Editing a minibinder against a bacterial GCN5 family acetyltransferase

The surface covered by this binder ran from a proline-rich loop of the target, across a short helix, and into a cleft lined by strands and another helix. The target was a bacterial GCN5 family acetyltransferase, and the binder was an 81-residue chain of four helices with an extended tail. Nothing was tested at the bench: the structures and every change in binding came from a model.

Target sequence: MSPELPTRLAPLDPGQPDAEALIARSEALMTALYPSESNHFEPADGLRPPNGEFWGLWLGEQLVGCGGVKCHAPAGEPAYGEIKRLFVLDSARGRGVAKQLMAQLEAGLRERGVMLARLETGIHQPEALGLYRRLGYVERPPFGDYALDPLSVFLEKAL

Starting binder: GLEEIFESLTPDEQRLFLLRLEFYRAWKENGDSAEARALQAEVNELAGRVYFAFEEAAENGDLSLDFEIKLRRLLGRVLAR

A model of the two together, with the target as the first chain:
Amino acid sequence: MSPELPTRLAPLDPGQPDAEALIARSEALMTALYPSESNHFEPADGLRPPNGEFWGLWLGEQLVGCGGVKCHAPAGEPAYGEIKRLFVLDSARGRGVAKQLMAQLEAGLRERGVMLARLETGIHQPEALGLYRRLGYVERPPFGDYALDPLSVFLEKAL
Amino acid sequence: GLEEIFESLTPDEQRLFLLRLEFYRAWKENGDSAEARALQAEVNELAGRVYFAFEEAAENGDLSLDFEIKLRRLLGRVLAR
């Protein structure tokens, strides 16, 4: 663990080159691990204001992680934020990057008055279940337009 | 499709999915009920064991998982899509 590199958490445009590089790595990994029908990649516009946010975390000058949220307001149901594109470079493993990004995304939802967070992840993402369980997320059925998929886990948390 | 994906899973992953289906049925029928919460707890427990077994197999050099571990080291870690 190296405390020498300062961490910086800041808004990130999903279309800028370094963000696109992280997104491309994420998509390459998901494409390699899951069939195409199990991948639901969020377009950049969904993670931009006013209905979305996208955040980066830097160690020193290097962008090492990103994550976003897209807000949903389905008729007759509680509004919720869907966590999307949460990704961390392996070199930044064990430094709390994903936890810090999640804390920021959850805080952004609370500031908007959106008191429900949801997400989907793959069953073969070995750190995801542990992280989300420690953050207070619980399993729930598929939400929104997600279909039943044996390779997917759907999670939610009341904020 | 769904049948092909299910058939490609390990026996433990298949068992986990079938348990999830019971949980989803309970939720659909009665919402956040005592039955749904009990099944949710069973799902969480089994998922934890399947997840731990996956990590342990990869660490022990199981060939079917070694490729995935190498890809994650090369590309990074996706925690939500």
């Amino acid at each position: 663990m190296s405390p020498e590199l300062p961490t910086r958490l800041a808004p990130l445009d999903p279309g800028q080159p370094d963000a696109e590089a992280l997104i491309a790595r994420s998509e390459a990994l998901m494409t390699a691990l899951y069939p195409s029908e199990s991948n639901h990649f969020e377009p950049a516009d969904g993670l931009r204001p006013p209905n979305g946010e996208f955040w980066g975390l830097w160690l020193g000058e290097q962008l090492v992680g990103c994550g976003g949220v897209k807000c949903h307001a389905p008729a007759g149901e509680p509004a919720y934020g869907e966590i999307k594109r949460l990704f961390v470079l392996d070199s930044a493993r064990g430094r709390g990057v994903a936890k810090q990004l999640m804390a920021q995304l959850e805080a952004g939802l609370r500031e908007r008055g959106v008191m429900l967070a949801r997400l989907e992840t793959g069953i073969h993402q070995p750190e995801a279940l542990g992280l989300y369980r420690r953050l207070g997320y619980v399993e729930r059925p598929p939400f929104g337009d997600y279909a039943l998929d044996p390779l997917s886990v759907f999670l939610e948390k009341a904020l | 499709g769904l049948e092909e994906i299910f058939e490609s899973l390990t026996p433990d992953e298949q068992r986990l999915f079938l348990l999830r289906l019971e949980f989803y049925r309970a939720w659909k029928e009665n919402g956040d009920s005592a039955e749904a919460r009990a099944l949710q707890a069973e799902v969480n427990e089994l998922a934890g064991r399947v997840y731990f077994a996956f990590e342990e197999a990869a660490e022990n050099g199981d060939l079917s998982l070694d490729f995935e571990i190498k890809l994650r080291r090369l590309l990074g870690r996706v925690l939500a899509r």

At the outset, the binder's second helix lay along target P141, P142 and L148, and its third crossed target P126, L129 and E139. The fourth met target L29 and L33, and the tail paired as a strand with target R85, L86 and V88. Each round edited the baseline, meaning the best design up to that point. Edited positions always belong to the binder, and the partners they touch belong to the target.

1. With F17M/R77Y, computed binding held about level. On the second helix, M17 kept the phenylalanine's contact with P150 but not with L148. In the tail, Y77 gave up the arginine's salt bridges to D90 and E127, while also removing a positive charge from beside target R93. It still lay against R93 and E127 and kept the backbone pairing with V88. Losses and gains may have balanced, and the baseline stood.

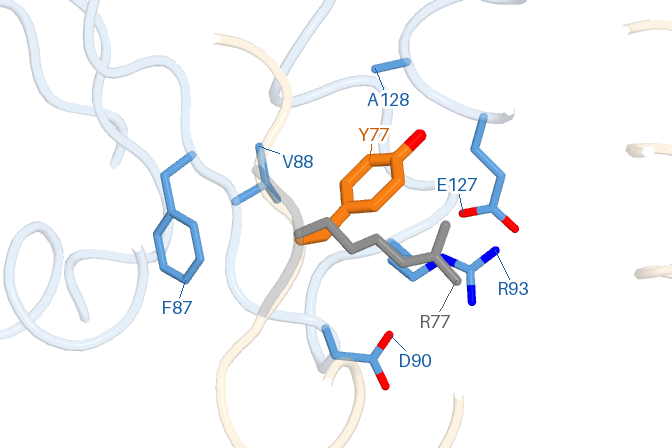
R77Y beside target V88, D90, R93 and E127, with the old side chain in gray, the new one in orange and target residues in blue. Dashes in these pictures mark polar contacts in a single prediction; the text follows the consensus of the predictions, so the two can differ.

2. Q40S was predicted to bind worse. From the third helix, Q40 had rested against V138 and hydrogen bonded to the backbone of E139, whereas serine only grazed E139. It was probably too short to bridge the gap, and glutamine stayed.

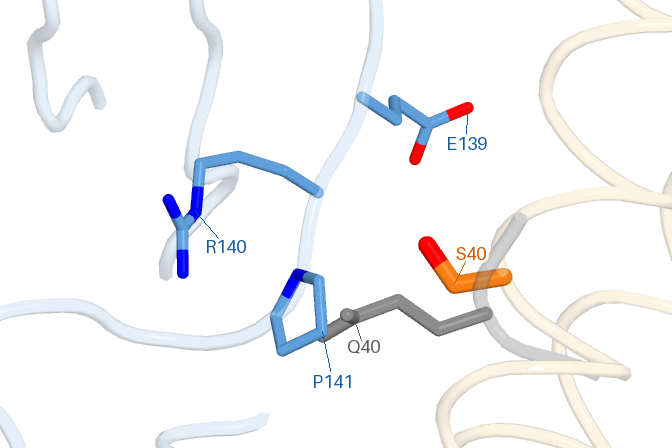
Q40S near target E139, R140 and P141, with the old binder laid onto the new pose.

3. N44Q/L79Y made the design more likely to bind, by the model. On the third helix, Q44 kept the hydrogen bond from its own backbone to R133, and its longer side chain reached V138 and bonded to the backbone of E139. In the tail, Y79 preserved the leucine's backbone bonds, trading contact with F87 for E127 and L131. Either the longer amide or the broader ring could have helped. Both entered the baseline.

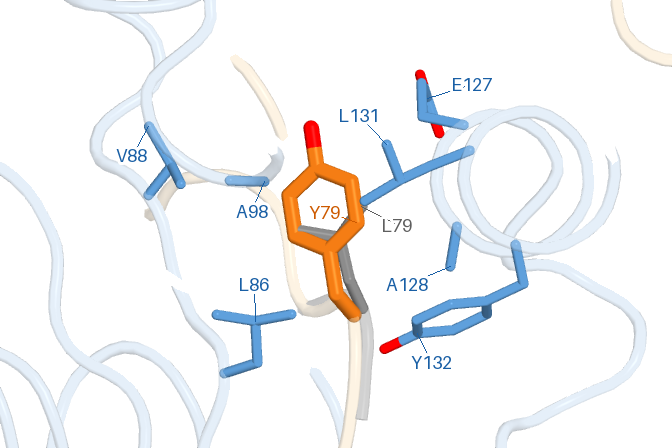
L79Y among target L86, V88, A98, E127, A128, L131 and Y132.

4. After L74A/L75R, computed binding went up. These leucines, where the fourth helix gave way to the tail, had bonded through their backbones to R25, and L75 had leaned on A28 and L29. Their replacements merely brushed L29. Elsewhere, binder Y51 gained V153 and binder F52 gained G130 and R133, while binder E68 and L71 lost their partners. The local contacts did not explain the gain, which may have reflected a resettling of the helices. Both edits were carried forward.

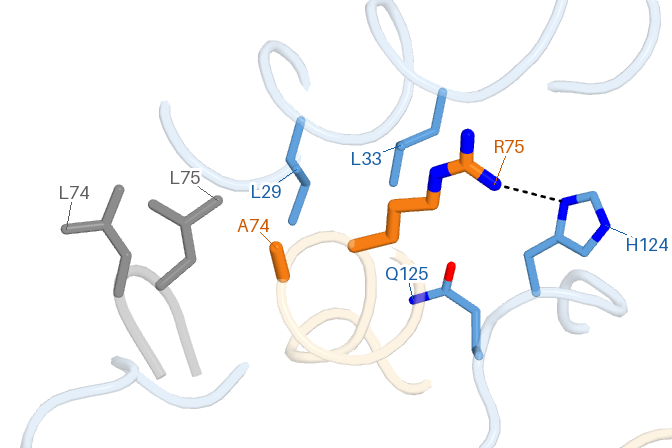
L74A/L75R near target L29, L33, H124 and Q125, with the old binder laid onto the new pose.

5. I5T/Q44K left predicted binding essentially unchanged. On the first helix, threonine met P150 and L151 just as isoleucine had. K44 retained the backbone bond to R133 but let go of V138 and E139, which suggested that those side-chain contacts were not indispensable. Neither edit was kept.

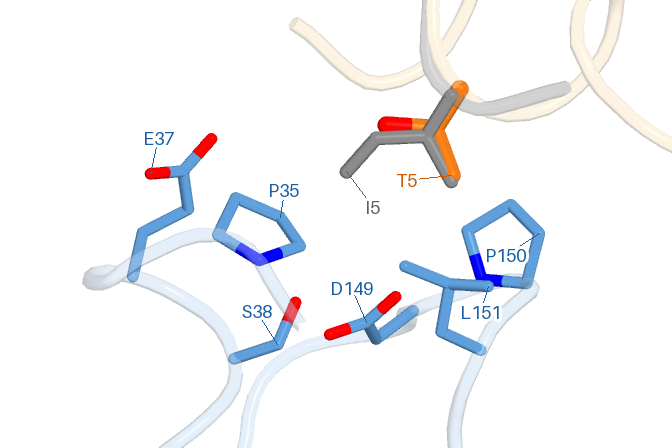
I5T near target P35, E37, P150 and L151.

6. Q44N, a return to the starting residue, was less likely to bind, by the model. Asparagine lost V138, E139 and the bond to R133, and binder Y51 and F52 also shed contacts. Since lysine had been tolerated, side-chain length may have mattered more here than the amide itself. The baseline kept Q44.

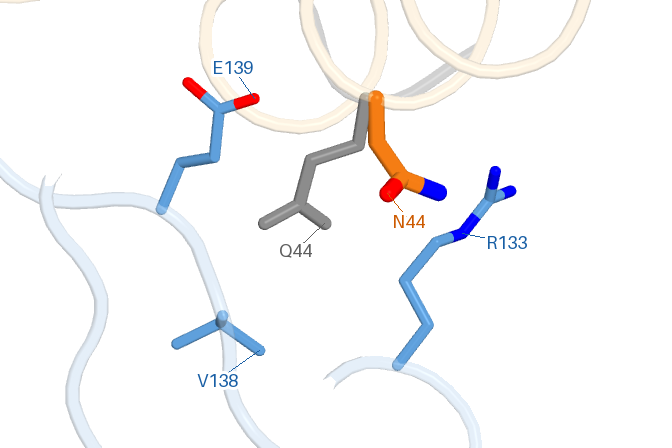
Q44N beside target R133, V138 and E139.

7. For Y24K/A80P, computed binding went down. On the second helix, lysine retained P141 and L148 but lost the ring's contact with P142. In the tail, A80 had paired its backbone with R85 and L86, and proline made only glancing contact there. Proline has no backbone NH to donate, so broken strand pairing was a plausible cause, though the lysine may have contributed. Both were dropped.

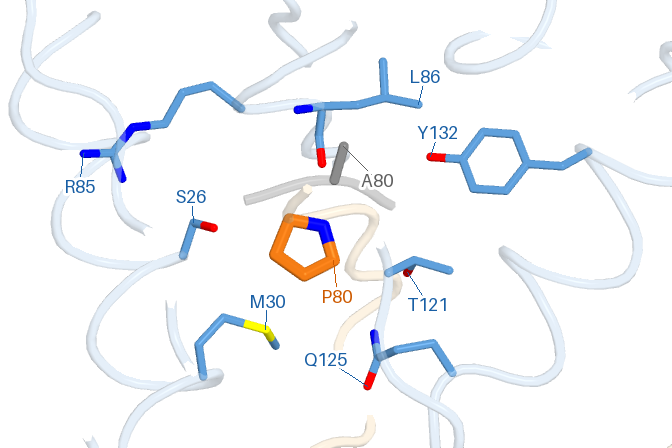
A80P near target R85, L86, T121 and Y132.

8. D66E made no real difference to predicted binding. Neither acid at this fourth-helix position had a lasting partner on the target, so the extra length apparently had nothing to act on. The baseline remained.

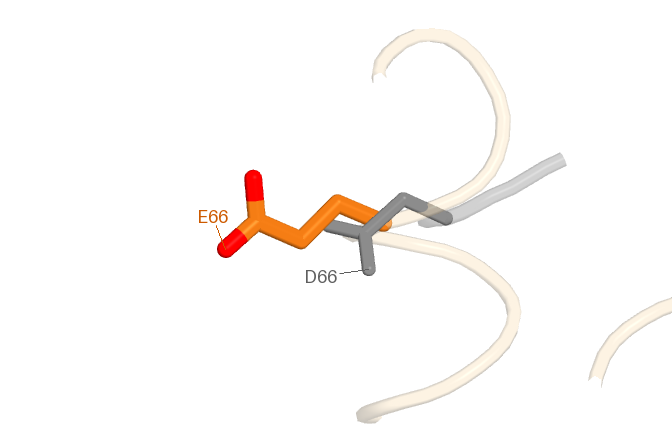
D66E, with no target residue close enough to be drawn.

9. With S64T, the design was about as likely to bind as before, by the model, and the edit was not adopted. This loop position stood clear of the target in both forms. Binder Y51 lost V153 and binder F52 lost G130 and R133, hinting that these contacts could come and go cheaply.

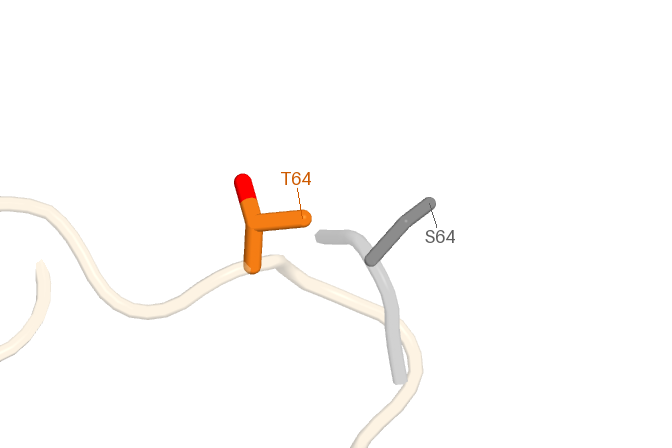
S64T, with the old binder laid onto the new pose and no target residue close enough to be drawn.

10. R75E reversed a charge, yet computed binding stayed much the same. In the loop before the tail strand, arginine had skimmed L29, and glutamate only skimmed R25, F87, L89 and D90. No salt bridge formed with R25, which may be why the sign of the charge mattered so little. R75 stayed.

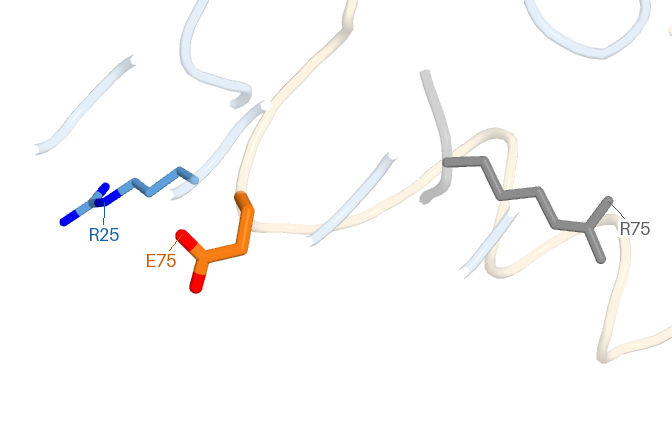
R75E near target R25, with the old binder laid onto the new pose.

11. Q40E/Y79L was predicted to bind worse. E40 gained a salt bridge with R133, but it lost the bond to the backbone of E139 and brought a negative charge close to that acidic residue. L79 recovered F87 while giving up V88, E127 and L131. Repulsion, a less well filled pocket or both could have been responsible, and the pair was discarded.

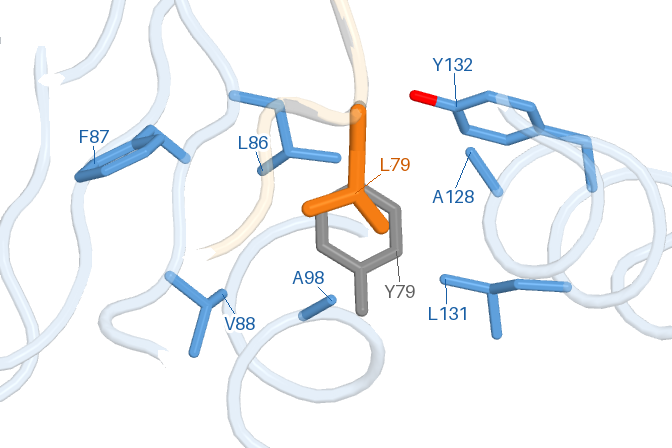
Y79L among target L86, F87, V88, A98, A128, L131 and Y132.

12. F52E/Y79M lowered computed binding. On the third helix, F52 had covered P126, L129, G130 and R133, a partly nonpolar patch that glutamate did not engage. M79 lost the tyrosine's whole pocket, along with the backbone pairing to L86. The binder also settled in a different position, so the loss could not be assigned to either edit. Neither was retained.

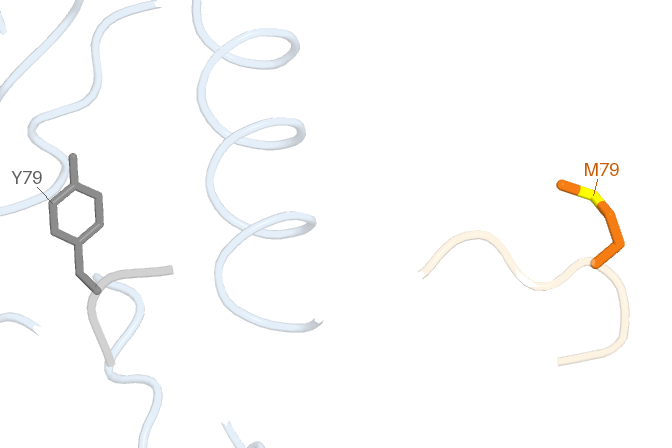
Y79M, with the old binder laid onto the new pose and no target residue close enough to be drawn.

13. Q40L/R73Q was far less likely to bind, by the model. Leucine touched E139 but could not hydrogen bond to its backbone, and neighboring binder Q44 lost its hold on R133, V138 and E139. On the fourth helix, Q73 removed a positive charge near target R93 and found no partner. Every replacement for Q40 had now lost the same bond, which pointed to that position without clearing R73Q. The baseline was unchanged.

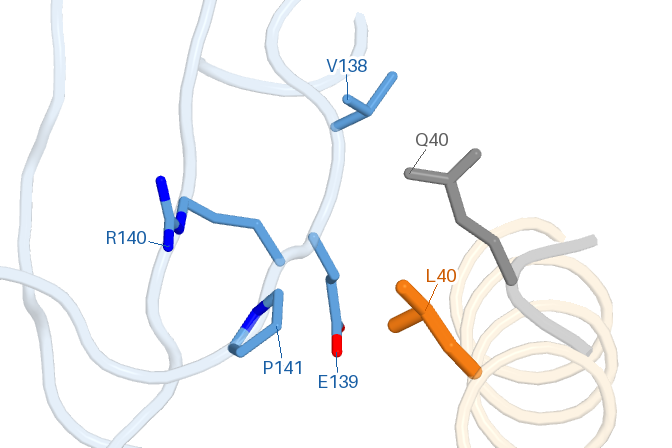
Q40L beside target V138, E139, R140 and P141.

14. With A47I/R81P, computed binding fell sharply. On the third helix, isoleucine made only the faint contact with R133 and E139 that alanine had. At the tail's tip, R81 had formed a salt bridge with E120 and hydrogen bonds to N39 and the backbone of S38. Proline stayed against M30 and F41 and made backbone bonds, but lost that polar network. This seemed the likelier cause, although binder Q44 also lost E139. Both edits were set aside.

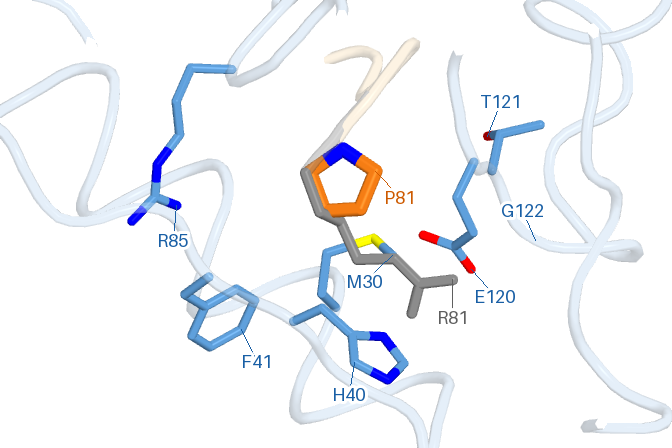
R81P among target M30, H40, F41, R85 and E120.

15. I5M/A74V was predicted to bind about as well as the baseline, and did not replace it. Methionine kept P150 and L151 and extended to P35 and E37, while valine lost the alanine's light touch on L29. With isoleucine, threonine and methionine all appearing in comparable designs, binder position 5 looked permissive.

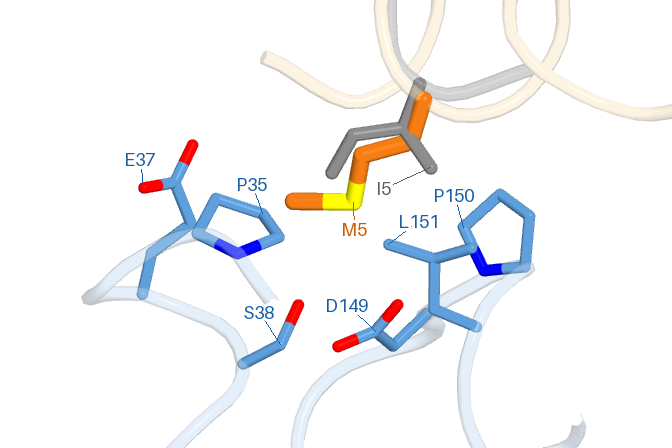
I5M near target P35, E37, P150 and L151.

16. A47L/R77W made binding less likely, by the model. L47 reached L129. W77 kept the backbone pairing with V88 and hydrogen bonded to D90, but gave up the salt bridge to E127, and binder Q44 lost its bond to R133. Tyrosine had forfeited that salt bridge without evident cost, so the bulk of the tryptophan, or crowding from L47, was a more plausible explanation. Neither edit went forward.

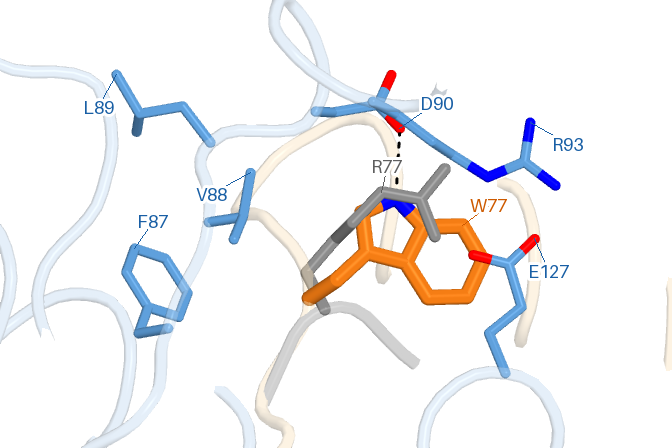
R77W beside target V88, D90, R93 and E127.

17. Y51L was predicted to bind better. On the third helix, tyrosine had touched I123, L129 and V153, while leucine kept L129 and took up P126. Binder F54 gained H124 and P126 and binder V43 gained E139, though binder F52 lost G130 and R133. The smaller nonpolar side chain may have let the helix sit more snugly around the target's proline. L51 joined the baseline.

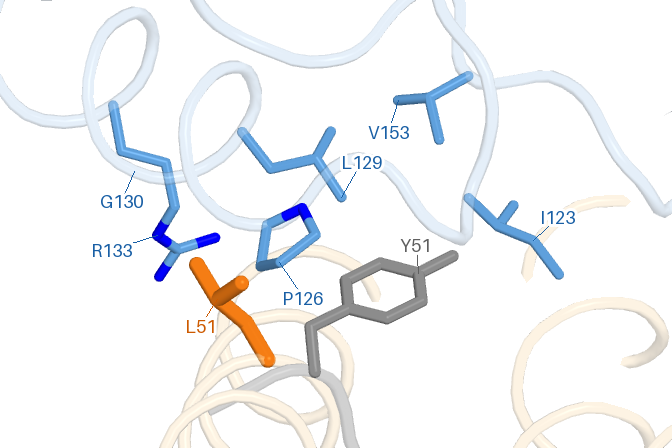
Y51L among target I123, P126, L129, G130, R133 and V153.

18. L71N was predicted to bind far worse. Leucine on the fourth helix had rested against L29, and asparagine made no lasting contact. Adjacent binder K70 also lost A32 and L33. A polar amide probably suited this greasy face poorly, and it may have unsettled the binder's helix too. Leucine stayed.

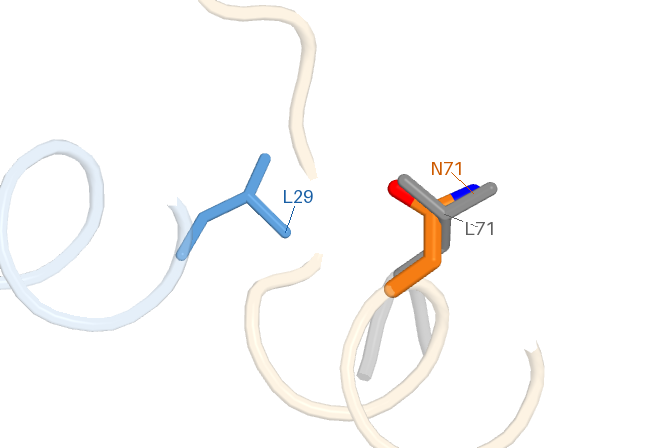
L71N beside target L29.

19. After Y24W/E55R, computed binding was little changed. Tryptophan preserved the tyrosine's contacts with P141, P142 and L148 and added F154. On the third helix, R55 bonded to the backbone of P126, which glutamate had only brushed, but sat near the positive charge of target R134. That repulsion may have offset the new contacts, and the baseline stood.

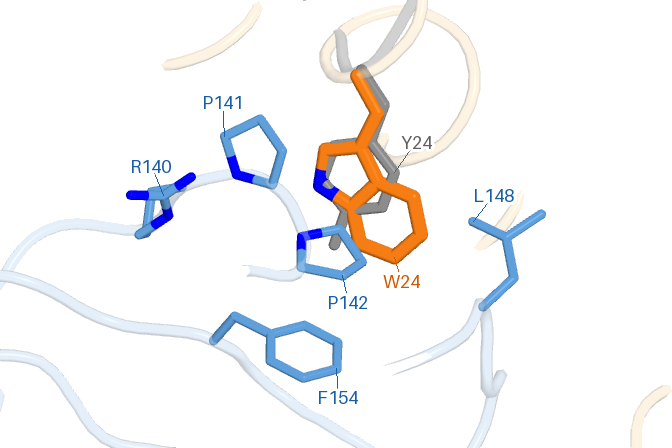
Y24W beside target P141, P142, L148 and F154.

The best design was the one from round 17, carrying N44Q/Y51L/L74A/L75R/L79Y. It was predicted to bind far better than the starting binder, and its modelled interface was a confident one.

Final binder: GLEEIFESLTPDEQRLFLLRLEFYRAWKENGDSAEARALQAEVQELAGRVLFAFEEAAENGDLSLDFEIKLRRARGRVYAR

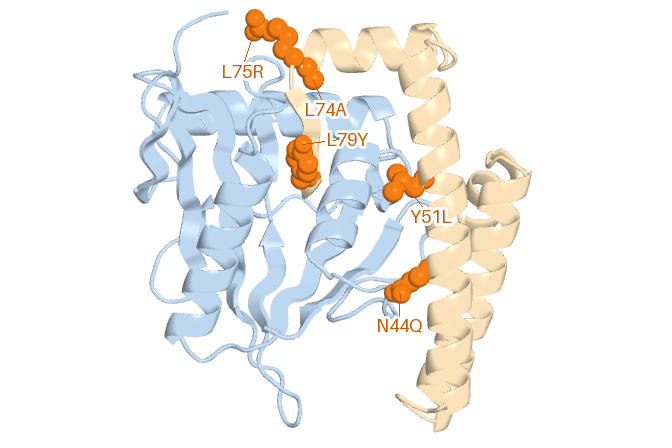
The whole final complex, with the target in pale blue, the binder in pale orange and the side chains that differ from the start as orange spheres.

So what does this target want? The predictions favor a tail that pairs as a strand with target R85, L86 and V88, supported by helices on the neighboring surfaces. In that tail, they favor tyrosine at binder position 79 for the pocket around target A98, A128 and L131, alanine at 80, and arginine at 81 for target S38, N39 and E120. Those preferences all came from paired edits, so they remain tentative.

Single edits gave firmer guidance. The predictions favor glutamine at binder position 40 to reach the backbone of target E139, and a long polar side chain at 44. They favor leucine at 51 against target P126 and L129, and leucine again at 71 against target L29. An aromatic ring at binder position 24 also appeared to suit the target's proline-rich loop, while binder positions 5, 64, 66 and 75 tolerated the changes tried.

The things to avoid, by the model, are short side chains at binder positions 40 and 44 and a polar amide at 71. With less certainty, the predictions also argue against an acid or a leucine at 40, an acid at 52, and proline at the end of the tail.